The target is a Mycobacterium protein containing an RNA polymerase sigma factor 70 region 4 type 2 domain. The site is a mostly helical surface where hydrophobic side chains lie among charged ones, with a loop at one edge.

Target sequence: MKAQGIEALGALFDRAAVSEALDRLEQSHREVFVRAYCLRWTTRRIAADLNITEPVVKCRLHHALHALRRDLDYLLPHRR

The binder is a nanobody of 112 residues, starting as: EVQLVESGGGLVQAGGSLRLSCVASGIDFDSINMAWYRQPPGNERDWVATIVFKTTVYADSVKGRFTVSRDNAKNTLYLQMNSLEPEDTATYYCWDDKHDIWGQGTLVTVSS

This is the structural model for those sequences.
């Protein structure tokens, strides 16, 4: 059975490291990330819930993913 | 078979507190992403709070009043609800992302 979203990150990285990376996100970026990847909401639903536009949601998701990728890559051991 | 069972609901006066529990059974409690939702009478199910590992995020309507937590040794997810308002009246459900399952719900009624 395939893991998707945040459960997939938990399979690849230490759970504490994922939580620390989420906590380091700027609040507005964390809010959209959790709704998109943990609650699996559409960008339209996220925009309505946060009272922002869909382009703003997409921009914040882009920044959140970039920040998480940098943080999690830094935490990986440099091994195969 | 994995099941989620909510409990702790009841009738409470406005300003009061309740703690809801969601007990997982059938497997070890290894989901990293769980959430609470609620369905007010005559309305759609609405998100309340989620916990991802130890990171918590709340809907604006409950922020500062509700706290989600988990006890992995007891396979239990909690929702502490303080400063309850009549608008918090709903059936509360827990959701487990890993197995994509819901509990049966527990009714919370907040009287004015």
């Amino acid at each position: 059975m395939k893991a998707q979203g945040i459960e997939a990150l938990g399979a690849l990285f230490d759970r504490a490291a994922v939580s620390e990376a989420l906590d380091r996100l700027e609040q507005s970026h964390r809010e959209v990330f959790v709704r998109a990847y943990c609650l699996r909401w559409t960008t339209r639903r996220i925009a309505a819930d946060l009272n922002i536009t869909e382009p703003v949601v997409k921009c914040r998701l882009h920044h959140a993913l970039h920040a998480l990728r940098r943080d999690l890559d830094y935490l990986l051991p440099h091994r195969r | 078979e994995v099941q989620l069972v909510e409990s702790g609901g009841g009738l409470v006066q406005a300003g009061g507190s309740l703690r809801l529990s969601c007990v997982a059974s059938g497997i070890d409690f290894d989901s990293i992403n769980m959430a609470w939702y609620r369905q007010p009478p005559g309305n759609e199910r609405d998100w309340v709070a989620t916990i991802v590992f130890k990171t918590t995020v709340y809907a604006d309507s409950v922020k500062g009043r509700f706290t989600v937590s988990r006890d992995n040794a007891k396979n239990t997810l909690y929702l502490q609800m303080n400063s309850l308002e009549p608008e918090d009246t709903a059936t509360y459900y827990c959701w487990d992302d890993k197995h994509d399952i819901w509990g049966q719900g527990t009714l919370v009624t907040v009287s004015s």

Numbering runs sequentially along each chain and follows no antibody scheme. All structures and outcomes here are computed from predicted interfaces, not measured.

## Positions 52 and 57

In the binder's CDR2, Val52 rests against target Ile6, Leu22 and Cys38, and Val57 against target Arg30 and Val34. What consequence does V52N+V57W have for binding?

Predicted binding becomes much weaker, and no reliable pose emerges. A polar amide may suit the hydrophobic patch poorly, or tryptophan may be too bulky.

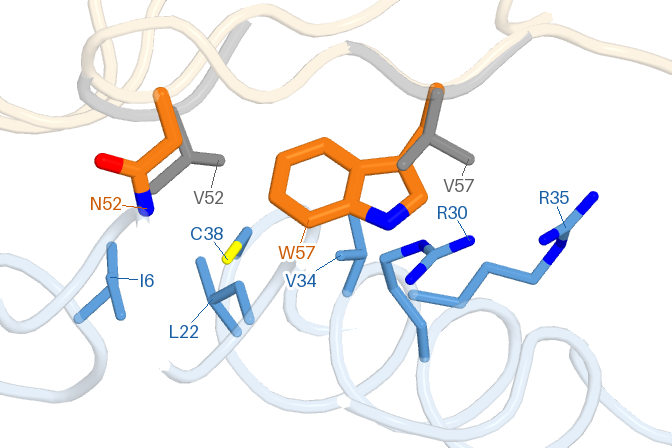
V52N+V57W overlaid on the earlier pose, with old side chains gray, new ones orange, and target residues, including Ile6, Leu22 and Val34, blue. These views use one predicted model apiece and draw its polar contacts as dashes; the text goes by what most predictions agree on, which may be fewer bonds.

## Positions 32 and 57

The binder's Ile32, in CDR1, contacts target Ile6, Glu7 and Arg15, with a backbone hydrogen bond to Glu7. Binder Val57 meets target Arg30 and Val34. Does I32T+V57I enhance binding?

No, it greatly reduces predicted binding. Ile57 keeps valine's partners, but Thr32 only grazes Arg15, and binder Asn33 loses target Ile6 and Cys38. This suggests trouble in CDR1, though neither mutation is tested alone.

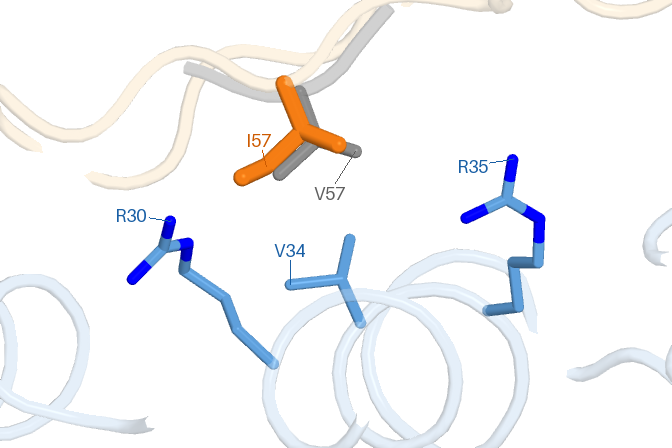
V57I beside target Arg30, Val34 and Arg35.

## Positions 32 and 53

Binder Phe53 lies against target Arg15, Val18 and Ser19, sharing Arg15 with binder Ile32. How is binding affected by I32R+F53W?

Negatively, in the prediction. Arg32 finds no lasting contact, while Trp53 trades Ser19 for target Gly10. Losing isoleucine's packing is a plausible cost.

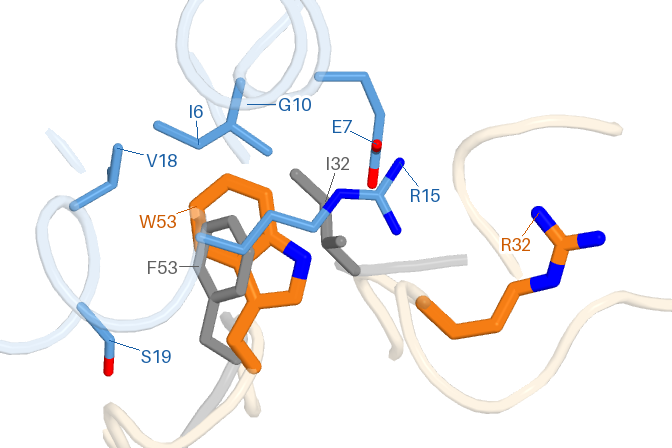
I32R+F53W with target Ile6, Gly10, Arg15 and Val18.

## Positions 30 and 52

The backbone of binder Asp30 hydrogen-bonds to target Arg15, and binder Val52 occupies the patch around target Leu22. Does D30G+V52R reduce affinity?

Yes, predicted affinity falls sharply, and the binder cannot be placed with confidence. Arginine probably brings too much length and charge to a hydrophobic spot, and glycine may loosen CDR1.

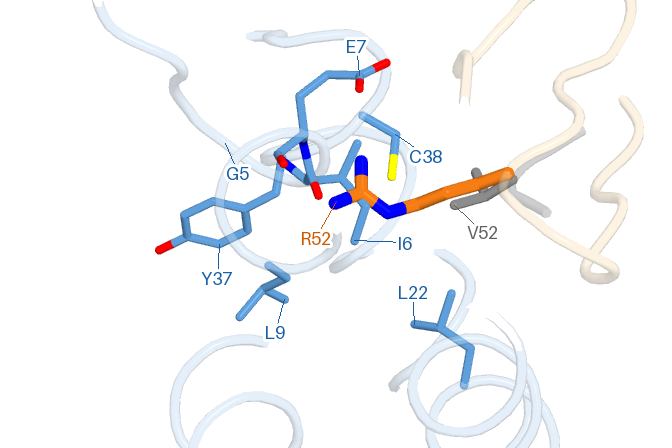
V52R overlaid on the earlier pose, among target Ile6, Leu22 and Cys38.

## Positions 32 and 55

Binder Thr55 hydrogen-bonds to target Ser19 and Asp23 and leans on Leu22, while binder Ile32 spans target Ile6, Glu7 and Arg15. Which word fits binding after I32N+T55K: stronger or weaker?

Weaker, by a wide predicted margin, with no dependable pose. Lysine probably cannot reproduce threonine's short-range hydrogen bonds, and asparagine offers less hydrophobic surface than isoleucine.

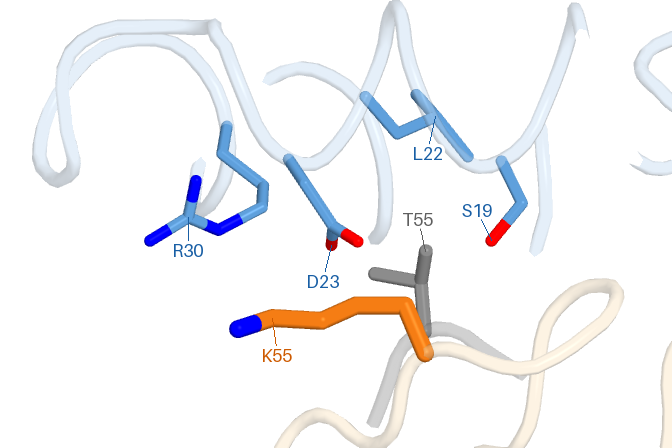
T55K overlaid on the earlier pose, near target Ser19, Leu22 and Asp23.

## Positions 53 and 54

Binder Phe53 covers target Arg15, Val18 and Ser19, while its neighbor Lys54 just brushes Ser19. Is F53I+K54G a help, a hindrance, or neither?

A help to predicted binding, and this variant becomes the running best. Ile53 and Gly54 keep the same partners, so the contacts do not explain the gain.

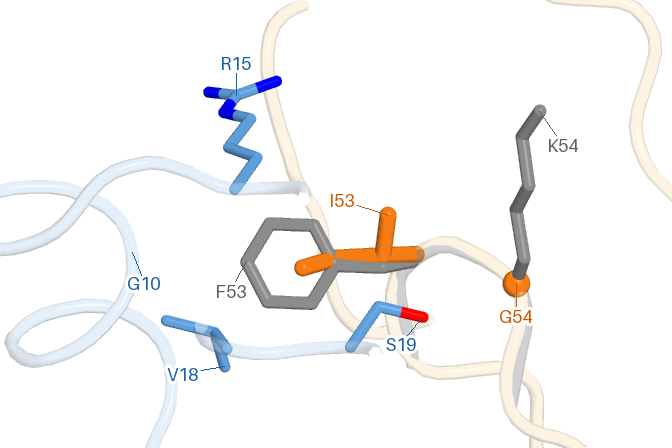
F53I+K54G facing target Arg15, Val18 and Ser19.

## Positions 32 and 53 again

Binder Ile32 meets target Ile6, Glu7 and Arg15, and the new Ile53 meets target Arg15, Val18 and Ser19. What does I32R+I53L do to binding?

Modelled binding becomes much weaker. Leu53 keeps Arg15 and Val18 and bonds to Ser19 through its backbone. Arg32 reaches Glu7 but sits near the positive Arg15, where repulsion is likely. Binder Thr50 also loses target Val34, and binder Lys63 its salt bridge to target Glu31.

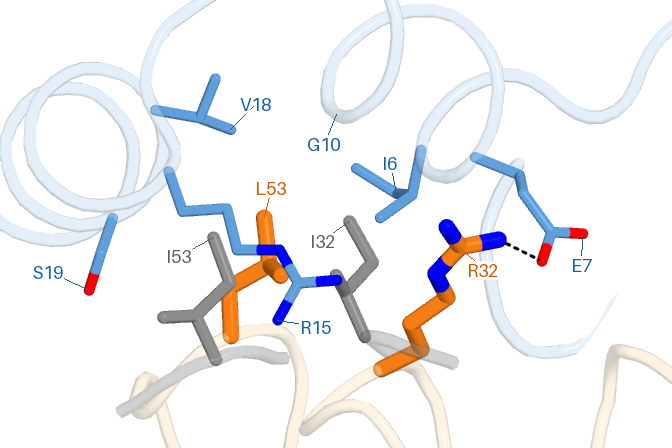
I32R+I53L with target Glu7, Arg15, Val18 and Ser19.

## Positions 31 and 32

Binder Ser31 only skims target Glu7, which binder Ile32 holds through packing and a backbone bond. Does S31A+I32T enhance binding?

No, predicted binding drops steeply. Neither new residue keeps a stable contact, and binder Asn33 loses its packing against target Ile6 and its bonds to Glu7 and Cys38. Both Thr32 variants disturb Asn33, suggesting that isoleucine helps position its neighbor.

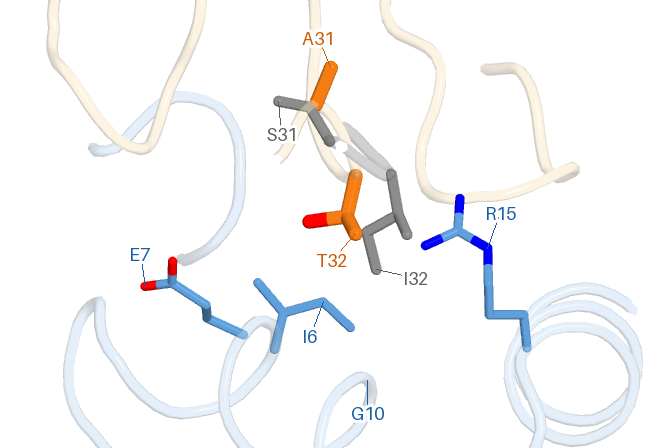
S31A+I32T near target Ile6, Glu7 and Arg15.

## Positions 53 and 54 again

Binder Ile53 sits against target Arg15, Val18 and Ser19, with binder Gly54 scarcely reaching Ser19. How does binding respond to I53N+G54F?

Very negatively, in the computation, which yields no trustworthy pose. Asparagine may forfeit hydrophobic contact with Val18, and phenylalanine may crowd the loop.

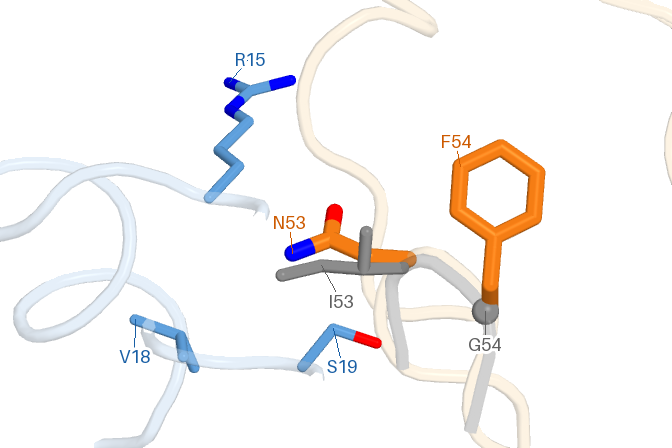
I53N+G54F overlaid on the earlier pose, beside target Arg15, Val18 and Ser19.

## Positions 54 and 97

The binder's Asp97, in CDR3, forms a salt bridge with target Arg40 but lies near the target's negative Glu7. Binder Gly54 grazes target Ser19. Does G54I+D97R reduce affinity?

Yes, expected affinity falls greatly, and the pose is uncertain. Arginine might complement Glu7 but could repel Arg40, and branched isoleucine may strain CDR2.

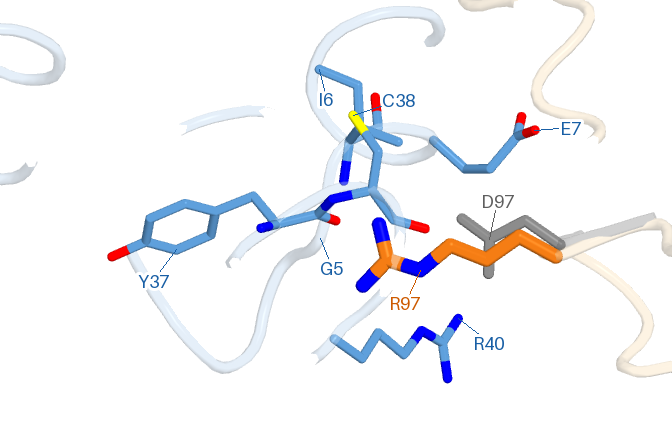
D97R overlaid on the earlier pose, near target Glu7, Cys38 and Arg40.

## Positions 54 and 97 again

Binder Asp97 still lies near target Glu7 and Arg40, and binder Gly54 near target Ser19. With G54K+D97G, is binding stronger or weaker?

Stronger, as predicted, making this the running best. The restored Lys54 hardly touches Ser19. Gly97 bonds to Arg40 through its backbone, and binder Thr50 and Trp95 gain contact with target Leu39, although binder Ile32 and Asn33 give up contacts with Glu7. Removing a negative charge near Glu7 may outweigh the lost salt bridge.

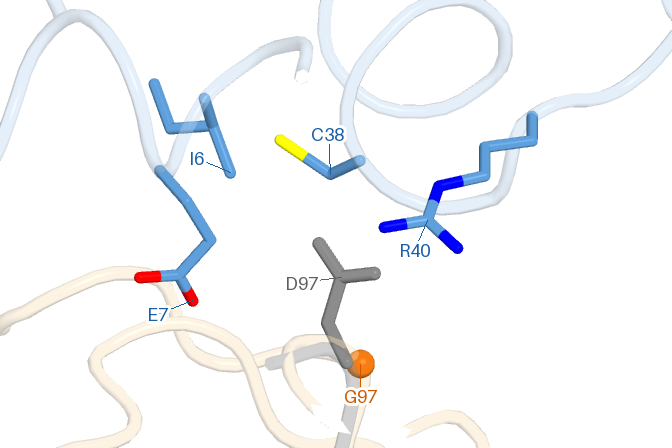
D97G with target Glu7, Cys38 and Arg40.

## Positions 31 and 58

Binder Ser31 brushes target Glu7, and binder Tyr58 has no regular partner. What is the verdict on S31K+Y58W: help, hindrance, or neither?

A hindrance to predicted binding. Lys31 holds nothing steadily, and Trp58 just reaches target Arg35. Binder Tyr37 and Lys98 gain hydrogen bonds to target Trp41 and Glu7, but binder Asp30, Ile32 and Thr50 lose contacts with target Arg15, Ile6 and Val34, respectively. Peripheral mutations may thus shift the wider interface.

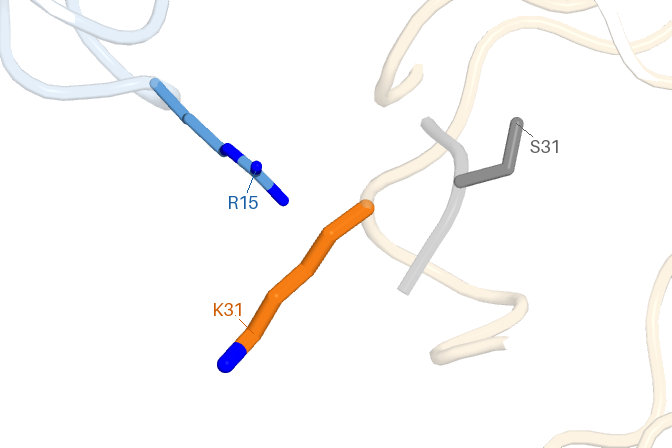
S31K near target Arg15, with the old binder overlaid on the new pose.

## Returning to 54 and 97

Binder Lys54 skims target Ser19, and the backbone of binder Gly97 bonds to target Arg40. What consequence does K54S+G97D have?

Predicted binding becomes weaker. Yet Ser54 hydrogen-bonds to Ser19, Asp97 adds a salt bridge to the backbone bond, and CDR1 regains contacts with target Glu7. Aspartate's return beside Glu7 may cost more than these bring, though serine's part cannot be separated.

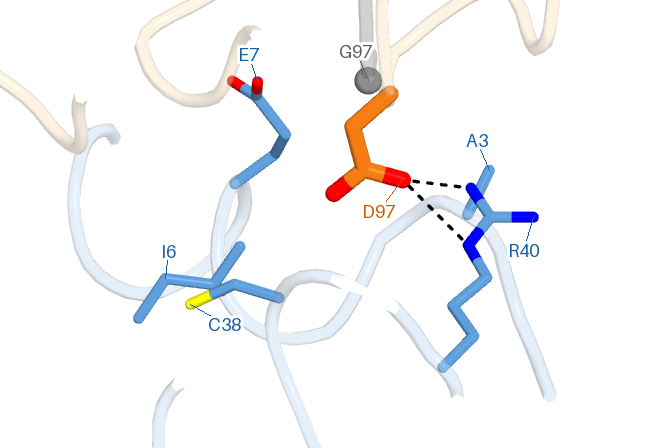
G97D beside target Glu7 and Arg40.

## Positions 55 and 98

Binder Thr55 bonds to target Ser19 and Asp23, and binder Lys98 lies along target Glu7. Does T55Y+K98R enhance binding?

No, it greatly reduces modelled binding. Arg98 keeps Glu7, but Tyr55 switches to packing and hydrogen bonding with target Arg30. Losing threonine's network is the likelier cost, along with contacts lost by binder Asp30 and Thr50.

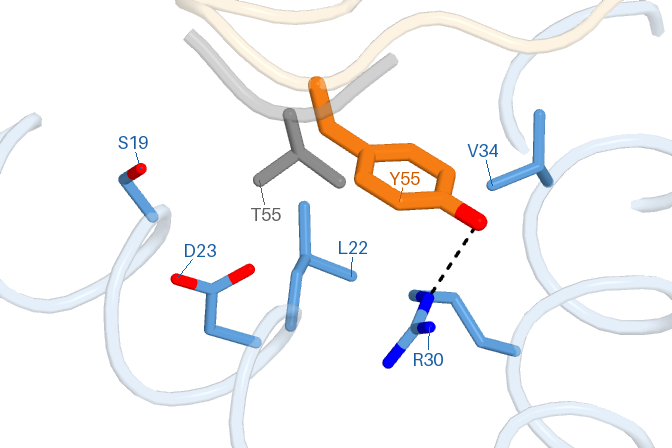
T55Y among target Ser19, Asp23 and Arg30.

## Positions 30 and 32

Binder Asp30 now holds target Arg15 by both a backbone bond and a salt bridge, and binder Ile32 touches target Ile6 and Arg15. How is binding affected by D30W+I32Y?

Negatively, by prediction. Both rings rest on Arg15, but the polar links and position 32's contact with Ile6 disappear. Aromatic packing seems an inadequate substitute.

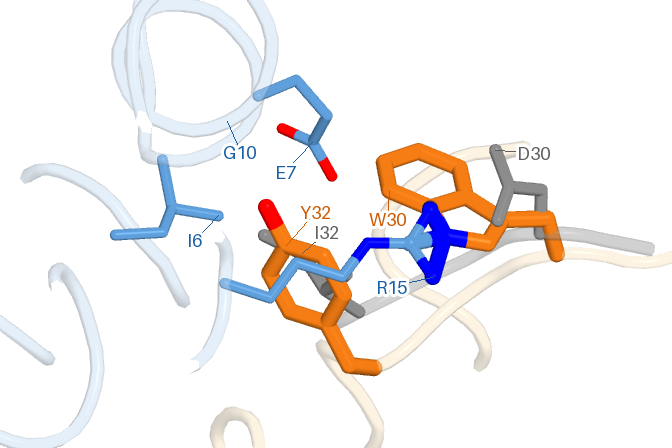
D30W+I32Y with target Ile6, Glu7 and Arg15.

## Returning to 32 and 53

Binder Ile32 and Ile53 share target Arg15, the former also touching target Ile6, the latter Val18 and Ser19. Does I32E+I53V reduce affinity?

Yes, computed affinity decreases. Glu32 finds no stable partner despite the nearby arginine, Val53 misses Val18, and binder Thr50 loses target Val34. Binder Thr55 gains a backbone bond to Ser19, apparently too little to offset the lost packing.

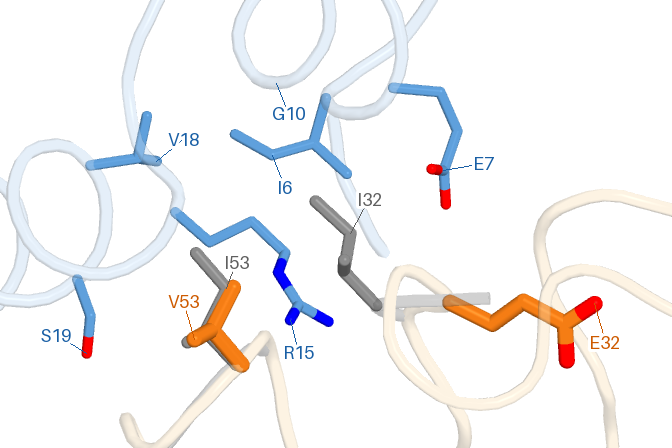
I32E+I53V near target Ile6, Arg15, Val18 and Ser19.

## Positions 35 and 53

Binder Ala35 lightly touches target Leu39, and binder Ile53 covers target Arg15, Val18 and Ser19. Does A35F+I53H make binding stronger or weaker?

Far weaker in the prediction, with no credible pose. Phenylalanine may not fit alanine's space, and polar histidine may suit Val18 poorly.

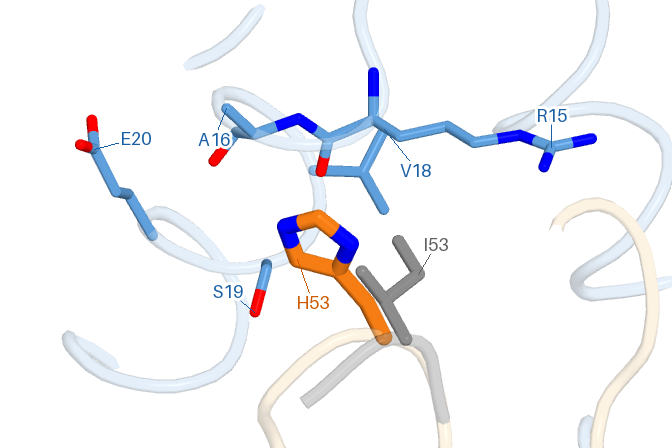
I53H overlaid on the earlier pose, facing target Arg15, Val18 and Ser19.

## Positions 33 and 53

Binder Asn33 nestles against target Ile6 and Cys38, bonding to the latter's backbone, while binder Ile53 meets target Arg15, Val18 and Ser19. Is N33Q+I53F a help, a hindrance, or neither?

A large hindrance to predicted binding. Gln33 keeps Cys38 but loses Ile6. Phe53 adds target Leu22, and binder Lys54 gains a salt bridge to target Glu20. However, binder Thr50 and Trp95 lose target Leu39, and binder Thr55 loses a bond to Ser19. The larger side chains may change how the binder sits.

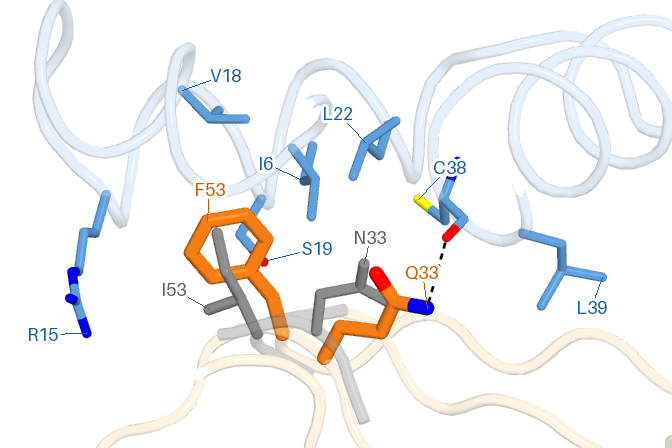
N33Q+I53F with target Ile6, Val18, Leu22 and Cys38.

## What the target wants

The overall best carries F53I+D97G, with Lys54 restored. It has a confidently modelled interface and is predicted to bind far better than the starting design.

Its sequence: EVQLVESGGGLVQAGGSLRLSCVASGIDFDSINMAWYRQPPGNERDWVATIVIKTTVYADSVKGRFTVSRDNAKNTLYLQMNSLEPEDTATYYCWDGKHDIWGQGTLVTVSS

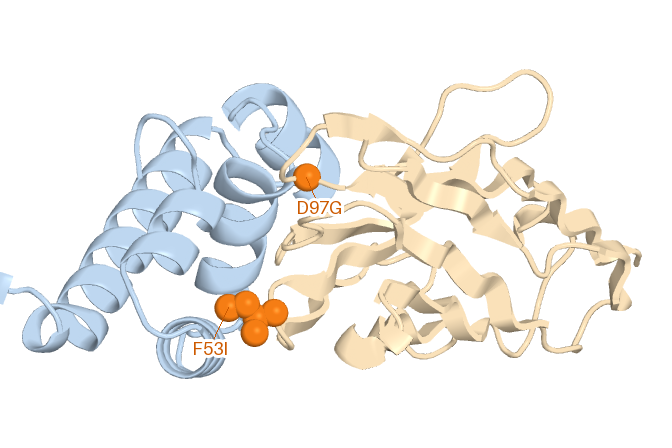
The whole final complex, with the target pale blue, the binder pale orange, and the changes F53I+D97G as orange spheres.

The predictions favor compact hydrophobic side chains on the target's helices: binder Ile32 against Ile6 and Arg15, binder Val52 against Ile6, Leu22 and Cys38, and binder Ile53 against Arg15, Val18 and Ser19. The binder's Trp47, Thr50 and Trp95 gather around target Leu39, and its Val57 covers target Val34.

They also favor short polar side chains, with binder Asp30 pairing with target Arg15, binder Asn33 with the backbone of target Cys38, and binder Thr55 with target Ser19 and Asp23. At binder position 97 they lean toward glycine, which bonds to target Arg40 without placing a charge near Glu7.

They disfavor variants with polar, charged or aromatic residues at binder position 32, polar or charged ones at 52, polar ones at 53, or longer ones at 33 and 55. Because the mutations come in pairs, each preference remains an inference.